# A minibinder for a phage ABA sandwich domain-containing protein

The target was a phage ABA sandwich domain-containing protein from *Falsihalocynthiibacter*.

Target sequence: MKDPELDILIKELETQTDLTVADFDGVAHGMAYLLPDAVDTDIRLAERIGTTDEAMRIADDAFPDWSINSQGPTNDKDGHWTCTLRENDPQGEAPMTTGRSPILAQAVLAATMRLAMTLK

Starting binder: SFPRKIEIPLKNPIEDIIETLVRYLKKVAPLEELYDIYMPLEFPGGGIFKKPWYVKLTIKPKDPDAPDLEEPEITYRARREGLKVKAEIIEVKN

In silico complex, binder last:
């Protein structure tokens, strides 16, 4: 599945602050497509996937040999969180992936989707 | 001041630690427009519930010539201990 839909999901994750459960259902489907072994699809996934803890769990499960480094402002209301996924012991030139969003969980999901798409 | 230890249930430990530290930040830095405040999160890999991970607090004055320059850096190490996540300070630079 070539996926302008995945690119749209990433763009929404990186720009929107008002995503709904219906929007996260689309994200959950995209993540399950990209990472079937790391995403535990159930009826409640769309309600959880937009949370910081679930987003981090998915990234950590999908890429256990990669570090997750997030940085965000605590006092800049126009600021963004970044999430960088970096391979801990690279074999040659592996991609390094960053996501950026007003919301930490969404920065993590965006970085995770990008890495999964790059490595396929 | 910032707590030496934080104990958090396993449900949402990352968000709960962030919320706890933000609450303490609001008490410590009431004039936050004078400071740049950052909270890096570092997960080295291998499992959030299997390996330690880190939360840092970095407070830097916006003006390097400010009379009472404060550059505190506080590093917490978080790990699962039984049915809780425990975060404790492992470094303070004040």
């Amino acid at each position: 599945m070539k996926d302008p839909e995945l690119d749209i999901l990433i763009k929404e994750l990186e720009t929107q602050t008002d995503l709904t459960v219906a929007d996260f259902d689309g994200v959950a489907h995209g993540m399950a497509y990209l990472l079937p072994d790391a995403v535990d699809t159930d009826i409640r996934l769309a309600e959880r996937i937009g949370t910081t803890d679930e987003a981090m769990r998915i990234a950590d499960d999908a890429f256990p040999d990669w570090s997750i480094n997030s940085q965000g402002p605590t006092n800049d209301k126009d600021g963004h969180w970044t999430c960088t996924l970096r391979e801990n012991d690279p074999q040659g030139e592996a991609p390094m992936t960053t996501g950026r969003s007003p919301i930490l969980a969404q920065a993590v999901l965006a970085a995770t989707m990008r890495l999964a798409m790059t490595l396929k | 001041s910032f707590p030496r230890k934080i104990e958090i249930p396993l449900k949402n430990p990352i968000e709960d630690i962030i919320e706890t530290l933000v609450r303490y930040l609001k008490k410590v830095a009431p004039l936050e427009e004078l400071y740049d405040i950052y909270m890096p999160l570092e997960f080295p890999g291998g499992g959030i519930f299997k390996k330690p991970w880190y939360v840092k607090l970095t407070i830097k004055p916006k003006d390097p010539d400010a009379p009472d320059l404060e550059e505190p850096e506080i590093t917490y190490r978080a790990r699962r201990e039984g049915l809780k996540v425990k975060a404790e300070i492992i470094e303070v630079k004040n």

Nothing was measured in the laboratory; all structures and effects on binding are a model's predictions.

## The second strand and its flanking loops

The M39I variant was predicted to engage the target about as strongly as the starting design, which remained the template, the best design so far. Both side chains lay against target T74, suggesting that this spot in the binder's second strand accepted either hydrophobe.

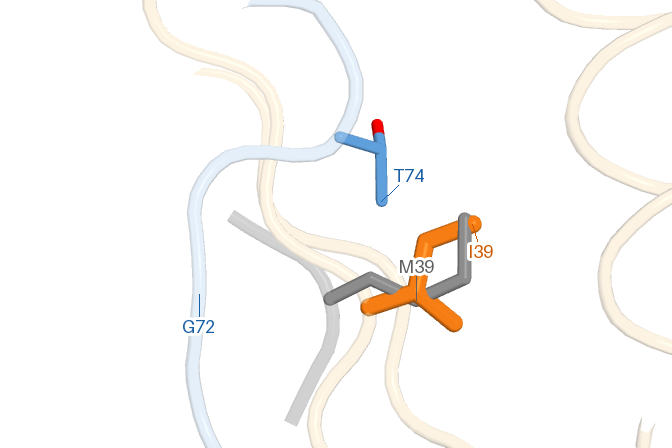
M39I beside target G72 and T74, with the old side chain gray, the new one orange and target residues blue. Only one of the repeated predictions is pictured each time, with dashes for its possible hydrogen bonds; the text follows the consensus of the predictions, so the two can differ.

With E32R, the expected result was essentially no change in binding. In its loop, E32 had rested against target N75 and made a backbone hydrogen bond to it, whereas arginine only grazed it. Binder I37 and M39 also lost some contact with target T74, at little apparent cost, and the template stood.

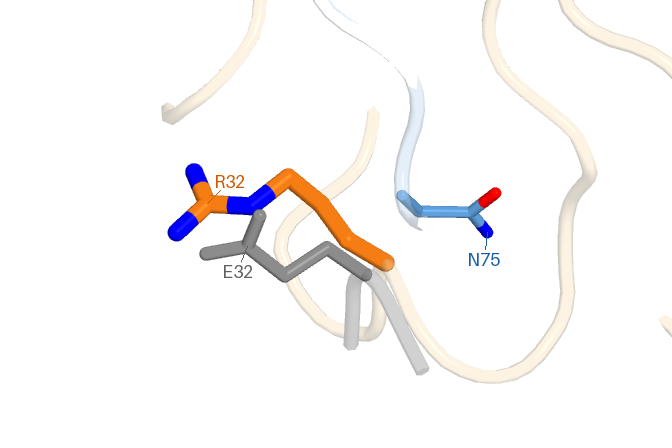
E32R with target N75.

Engineered into the template, G45V greatly loosened modelled binding. This loop glycine had only brushed target D60, P64 and W66, and valine found no steady partner. The binder shifted, losing contacts from N12 and I14 to the target helix at D53. The loop probably needed backbone angles that a branched residue adopts poorly.

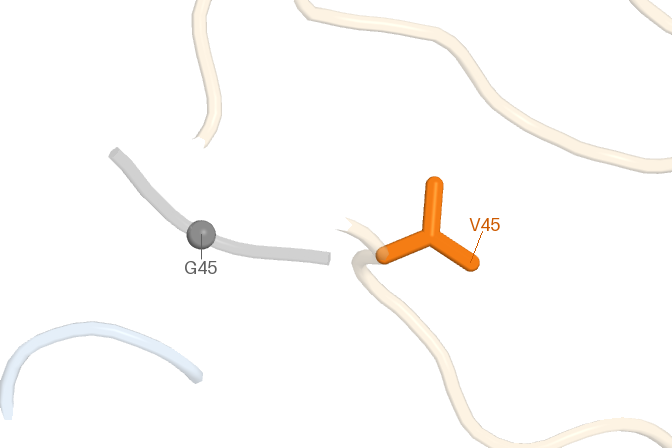
G45V, with the old binder laid onto the new pose and no target residue close enough to draw.

The prediction for I37E was a large loss. Isoleucine had hydrogen-bonded through its backbone to target T74 and leaned on N75. With glutamate the model could not place the binder reliably, so a penalty for partly burying a charge is only a guess.

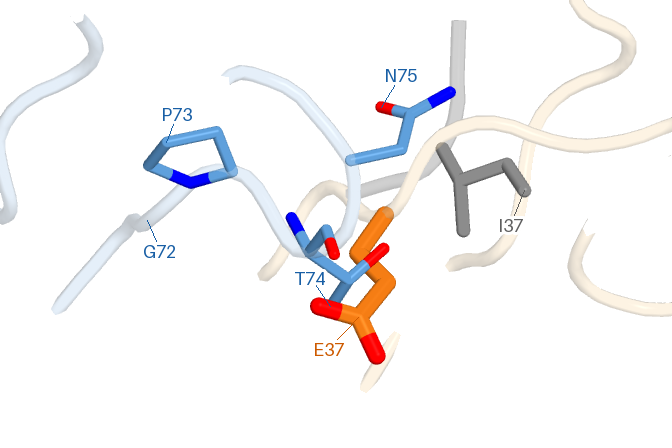
I37E laid onto the earlier design's pose, near target G72, P73, T74 and N75.

## The first helix and the middle of the strand

The E15N variant was computed to bind about as well as the template, which was kept. In the binder's first helix, asparagine gave up glutamate's hydrogen bond to target T52 but preserved the backbone bond to D53. The T52 bond therefore looked dispensable here.

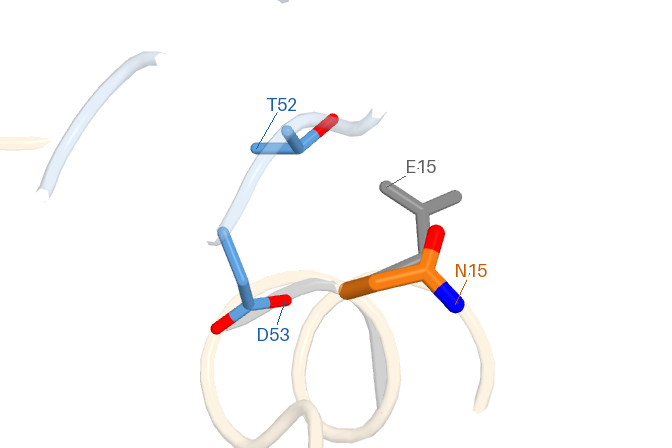
E15N with target T52 and D53.

With F43W, the expected result was a severe loss of binding. Phenylalanine had nestled against target M56 and I68 while its backbone paired with I68. Tryptophan lay against target R57 in a different binding pose, presumably because the larger ring did not fit the original hydrophobic site.

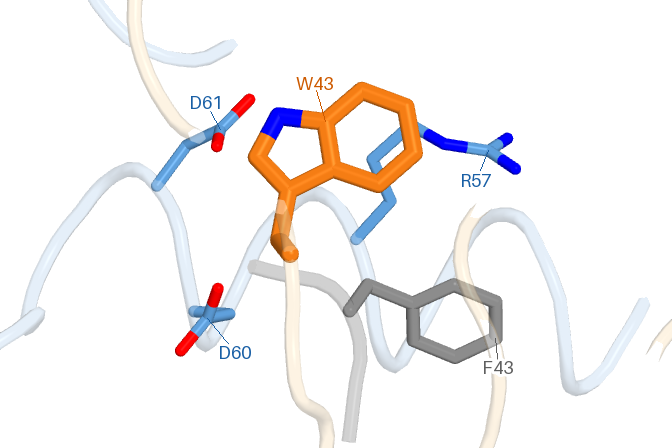
F43W near target R57, D60 and D61, with the old binder laid onto the new pose.

Introducing P40N sharply weakened predicted binding. Proline had rested on target Q71; asparagine instead hydrogen-bonded to N69. Binder V22 and I37 gained packing with target T74, and M39 with W81, but N12 lost D53 and I14 lost T52. Accommodating the polar side chain may have favored one end of the interface at the other's expense.

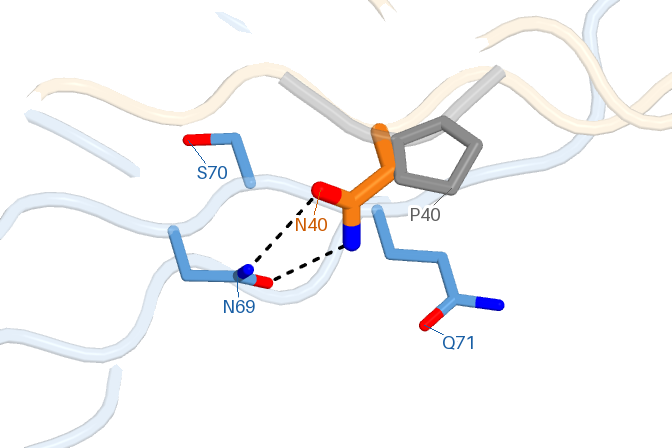
P40N with target N69, S70 and Q71.

The computed verdict on I14K was a large loss. Isoleucine had fitted against target T52, D53 and M56, with a backbone hydrogen bond to D53. Lysine ended up near target R44, where like charges would repel. Binder D16 picked up contacts with T52 and D53, but E15 lost its bonds to them and N12 left D53. This helix position seemed to need its hydrophobic anchor.

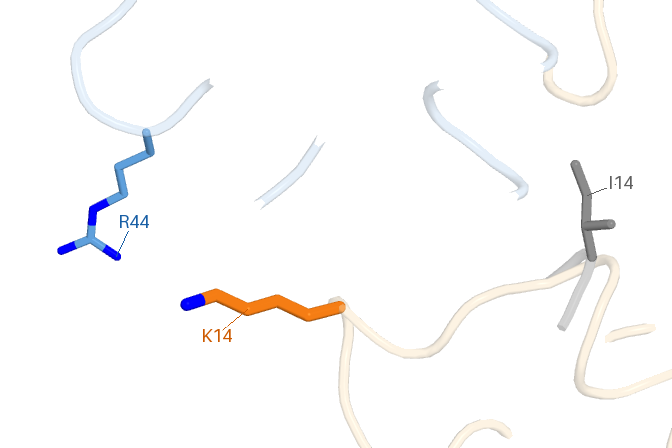
I14K near target R44, with the old binder laid onto the new pose.

The F43Y variant was predicted to engage the target less strongly than the template. Tyrosine kept the packing with target M56 and I68 and the backbone pairing, while binder E15 gained contact with T52 and N12 lost D53. These changes explain little, though the added hydroxyl may have suited the nonpolar site poorly.

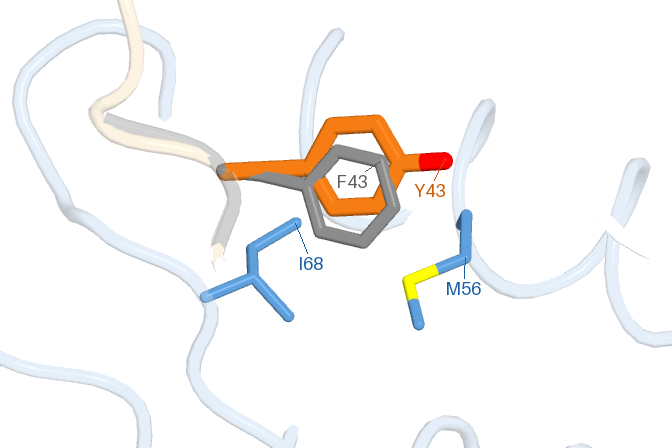
F43Y with target M56 and I68.

With P40G, the expected result was improved binding, and this variant became the template. Glycine surrendered proline's packing with target Q71, only skimming it and S70, while binder M39 now reached W81. Asparagine had allowed that contact too, so it cannot be the whole explanation. Perhaps removing the ring let the strand settle without a new side chain to accommodate.

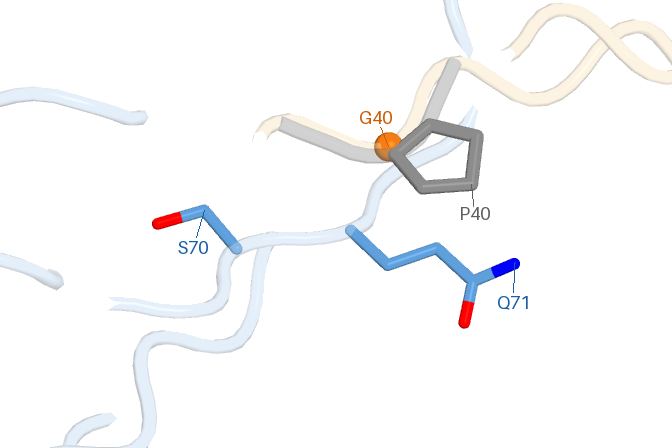
P40G with target S70 and Q71.

## The approach to the helix and the paired strands

Built into the P40G template, N12G greatly loosened modelled binding. The asparagine, in the loop before the first helix, had touched target D53 only lightly, and glycine held no steady contact. The pose shifted: binder L41 reached target M56 and F43 reached D60, but I14 left M56, and the backbone bonds from E15 to D53 and G47 to D60 disappeared. Asparagine may have served mainly to steady the start of the helix.

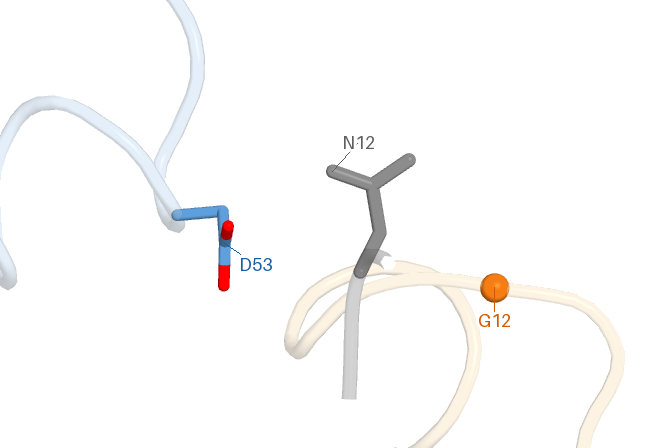
N12G with target D53.

The prediction for F43M was a heavy loss. Methionine still met target M56 and I68, and also D60, but the backbone pairing with I68 was gone. The binder slid into new contacts, including I18 with target L104, while I14 lost T52 and D53. A flexible chain apparently could not hold the strand as the flat ring had.

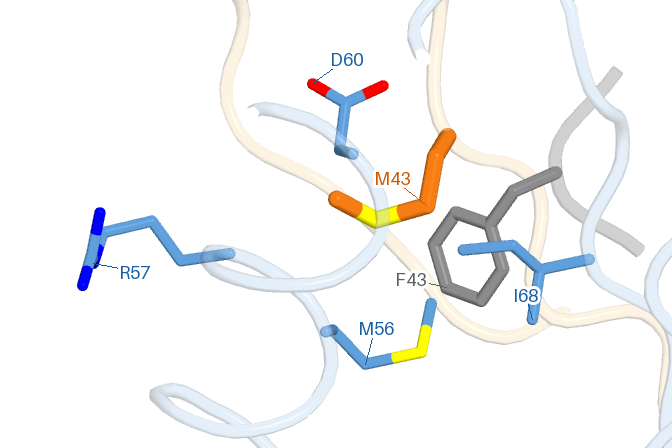
F43M with target M56, R57, D60 and I68.

The Y38N variant was computed to bind far less strongly than the template. Tyrosine had lain against target P73, a favorable partner for an aromatic ring, whereas asparagine met Q71 in a shifted pose. At the target helix, I14 lost T52 and D53, and binder D16 and I17 took its place. The ring may have helped fix the strand's alignment.

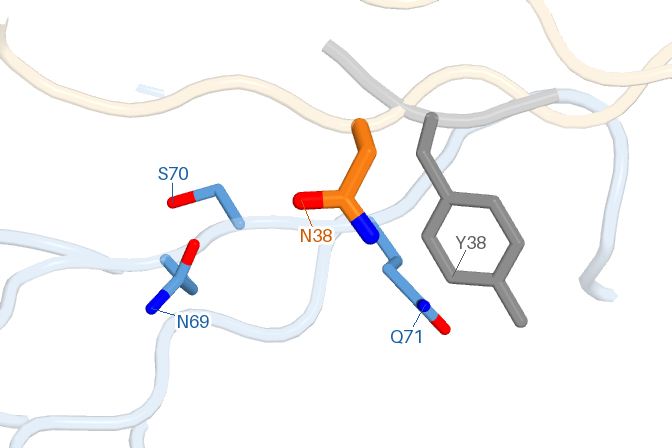
Y38N near target N69, S70 and Q71, with the old binder laid onto the new pose.

With M39L, the expected result was stronger binding, and it joined P40G in the template. Leucine kept methionine's backbone pairing with target G72 and its packing against T74 and W81, and binder E42 gained contact with N69. Leucine may simply have fitted better, although the neutral isoleucine variant had been made before P40G and was not directly comparable.

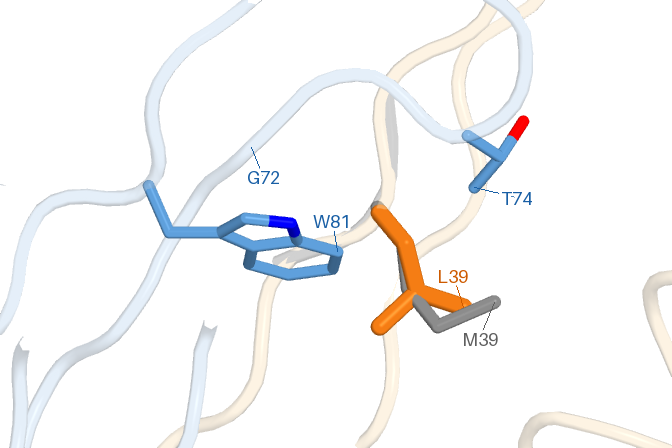
M39L with target G72, T74 and W81.

Engineered into the P40G+M39L template, F43M drastically loosened predicted binding. Where phenylalanine had sat against target M56 and I68, methionine this time yielded no dependable binding arrangement, again suggesting that hydrophobicity alone was insufficient.

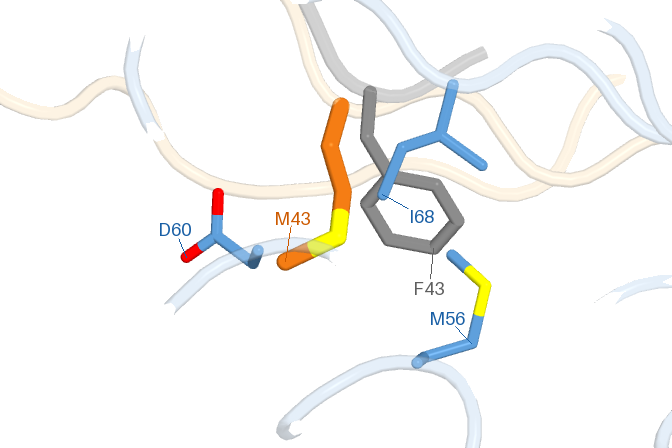
F43M with target M56, D60 and I68.

The computed verdict on E15T was a large loss. Threonine kept the backbone bond to target D53 and traded the T52 hydrogen bond for one to D53, while binder E42 lost N69. Asparagine had shed the T52 bond harmlessly on the earlier template, so these contacts hardly explain the drop. Threonine's branching next to the backbone may have disturbed the helix.

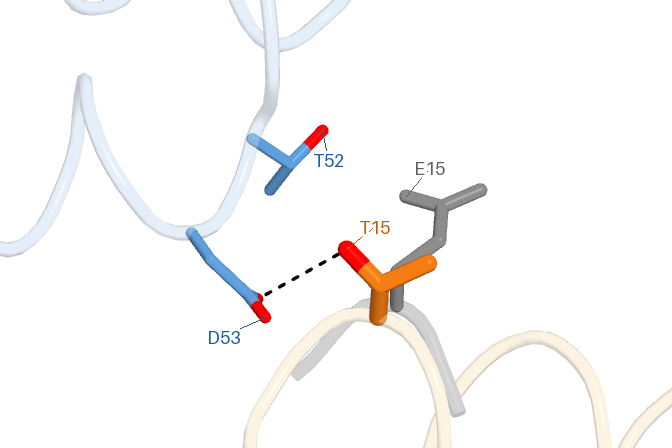
E15T with target T52 and D53.

The F43K variant was predicted to engage the target far more weakly than the template, and the model found no convincing placement for it. Replacing the ring that lay on target M56 and I68 with a charged, flexible chain probably removed a central anchor.

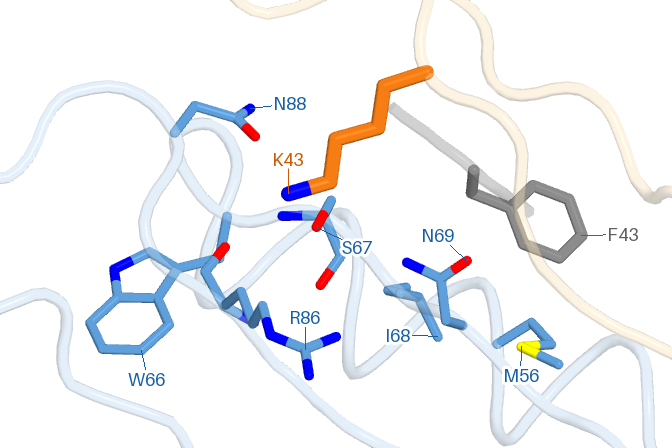
F43K laid onto the earlier design's pose, near target M56, W66, S67, I68, N69, R86 and N88.

## What the target wants from a binder

The best design was M39L+P40G, with a confidently modelled interface and better predicted binding than the start.

Final binder: SFPRKIEIPLKNPIEDIIETLVRYLKKVAPLEELYDIYLGLEFPGGGIFKKPWYVKLTIKPKDPDAPDLEEPEITYRARREGLKVKAEIIEVKN

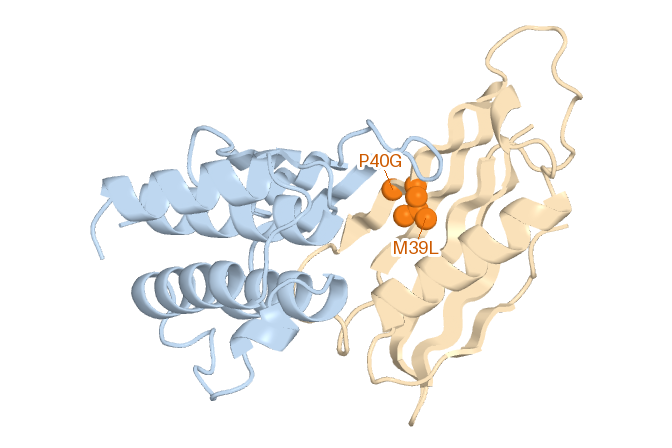
The final complex, with the target pale blue, the binder pale orange and side chains that differ from the start as orange spheres.

The predictions favored a binder strand paired along the target's edge, with I37, L39, L41 and F43 making backbone hydrogen bonds to target T74, G72, S70 and I68, respectively. Along that strand they favored isoleucine at 37, tyrosine at 38 against target P73, leucine at 39 against T74 and W81, and glycine at 40. Position 43 was exacting: over target M56 and I68, phenylalanine outperformed larger, hydroxylated, flexible and charged replacements.

At the target helix, the model preferred hydrophobic I14 against T52, D53 and M56, with N12 retained just before it. Binder position 15 accepted glutamate or asparagine, and position 32 tolerated a charge reversal. The predictions argued against charges at 14, 37 or 43, threonine at 15, asparagine at 38 or 40, glycine at 12, and valine in place of G45, in the loop that reached target D60 and P64.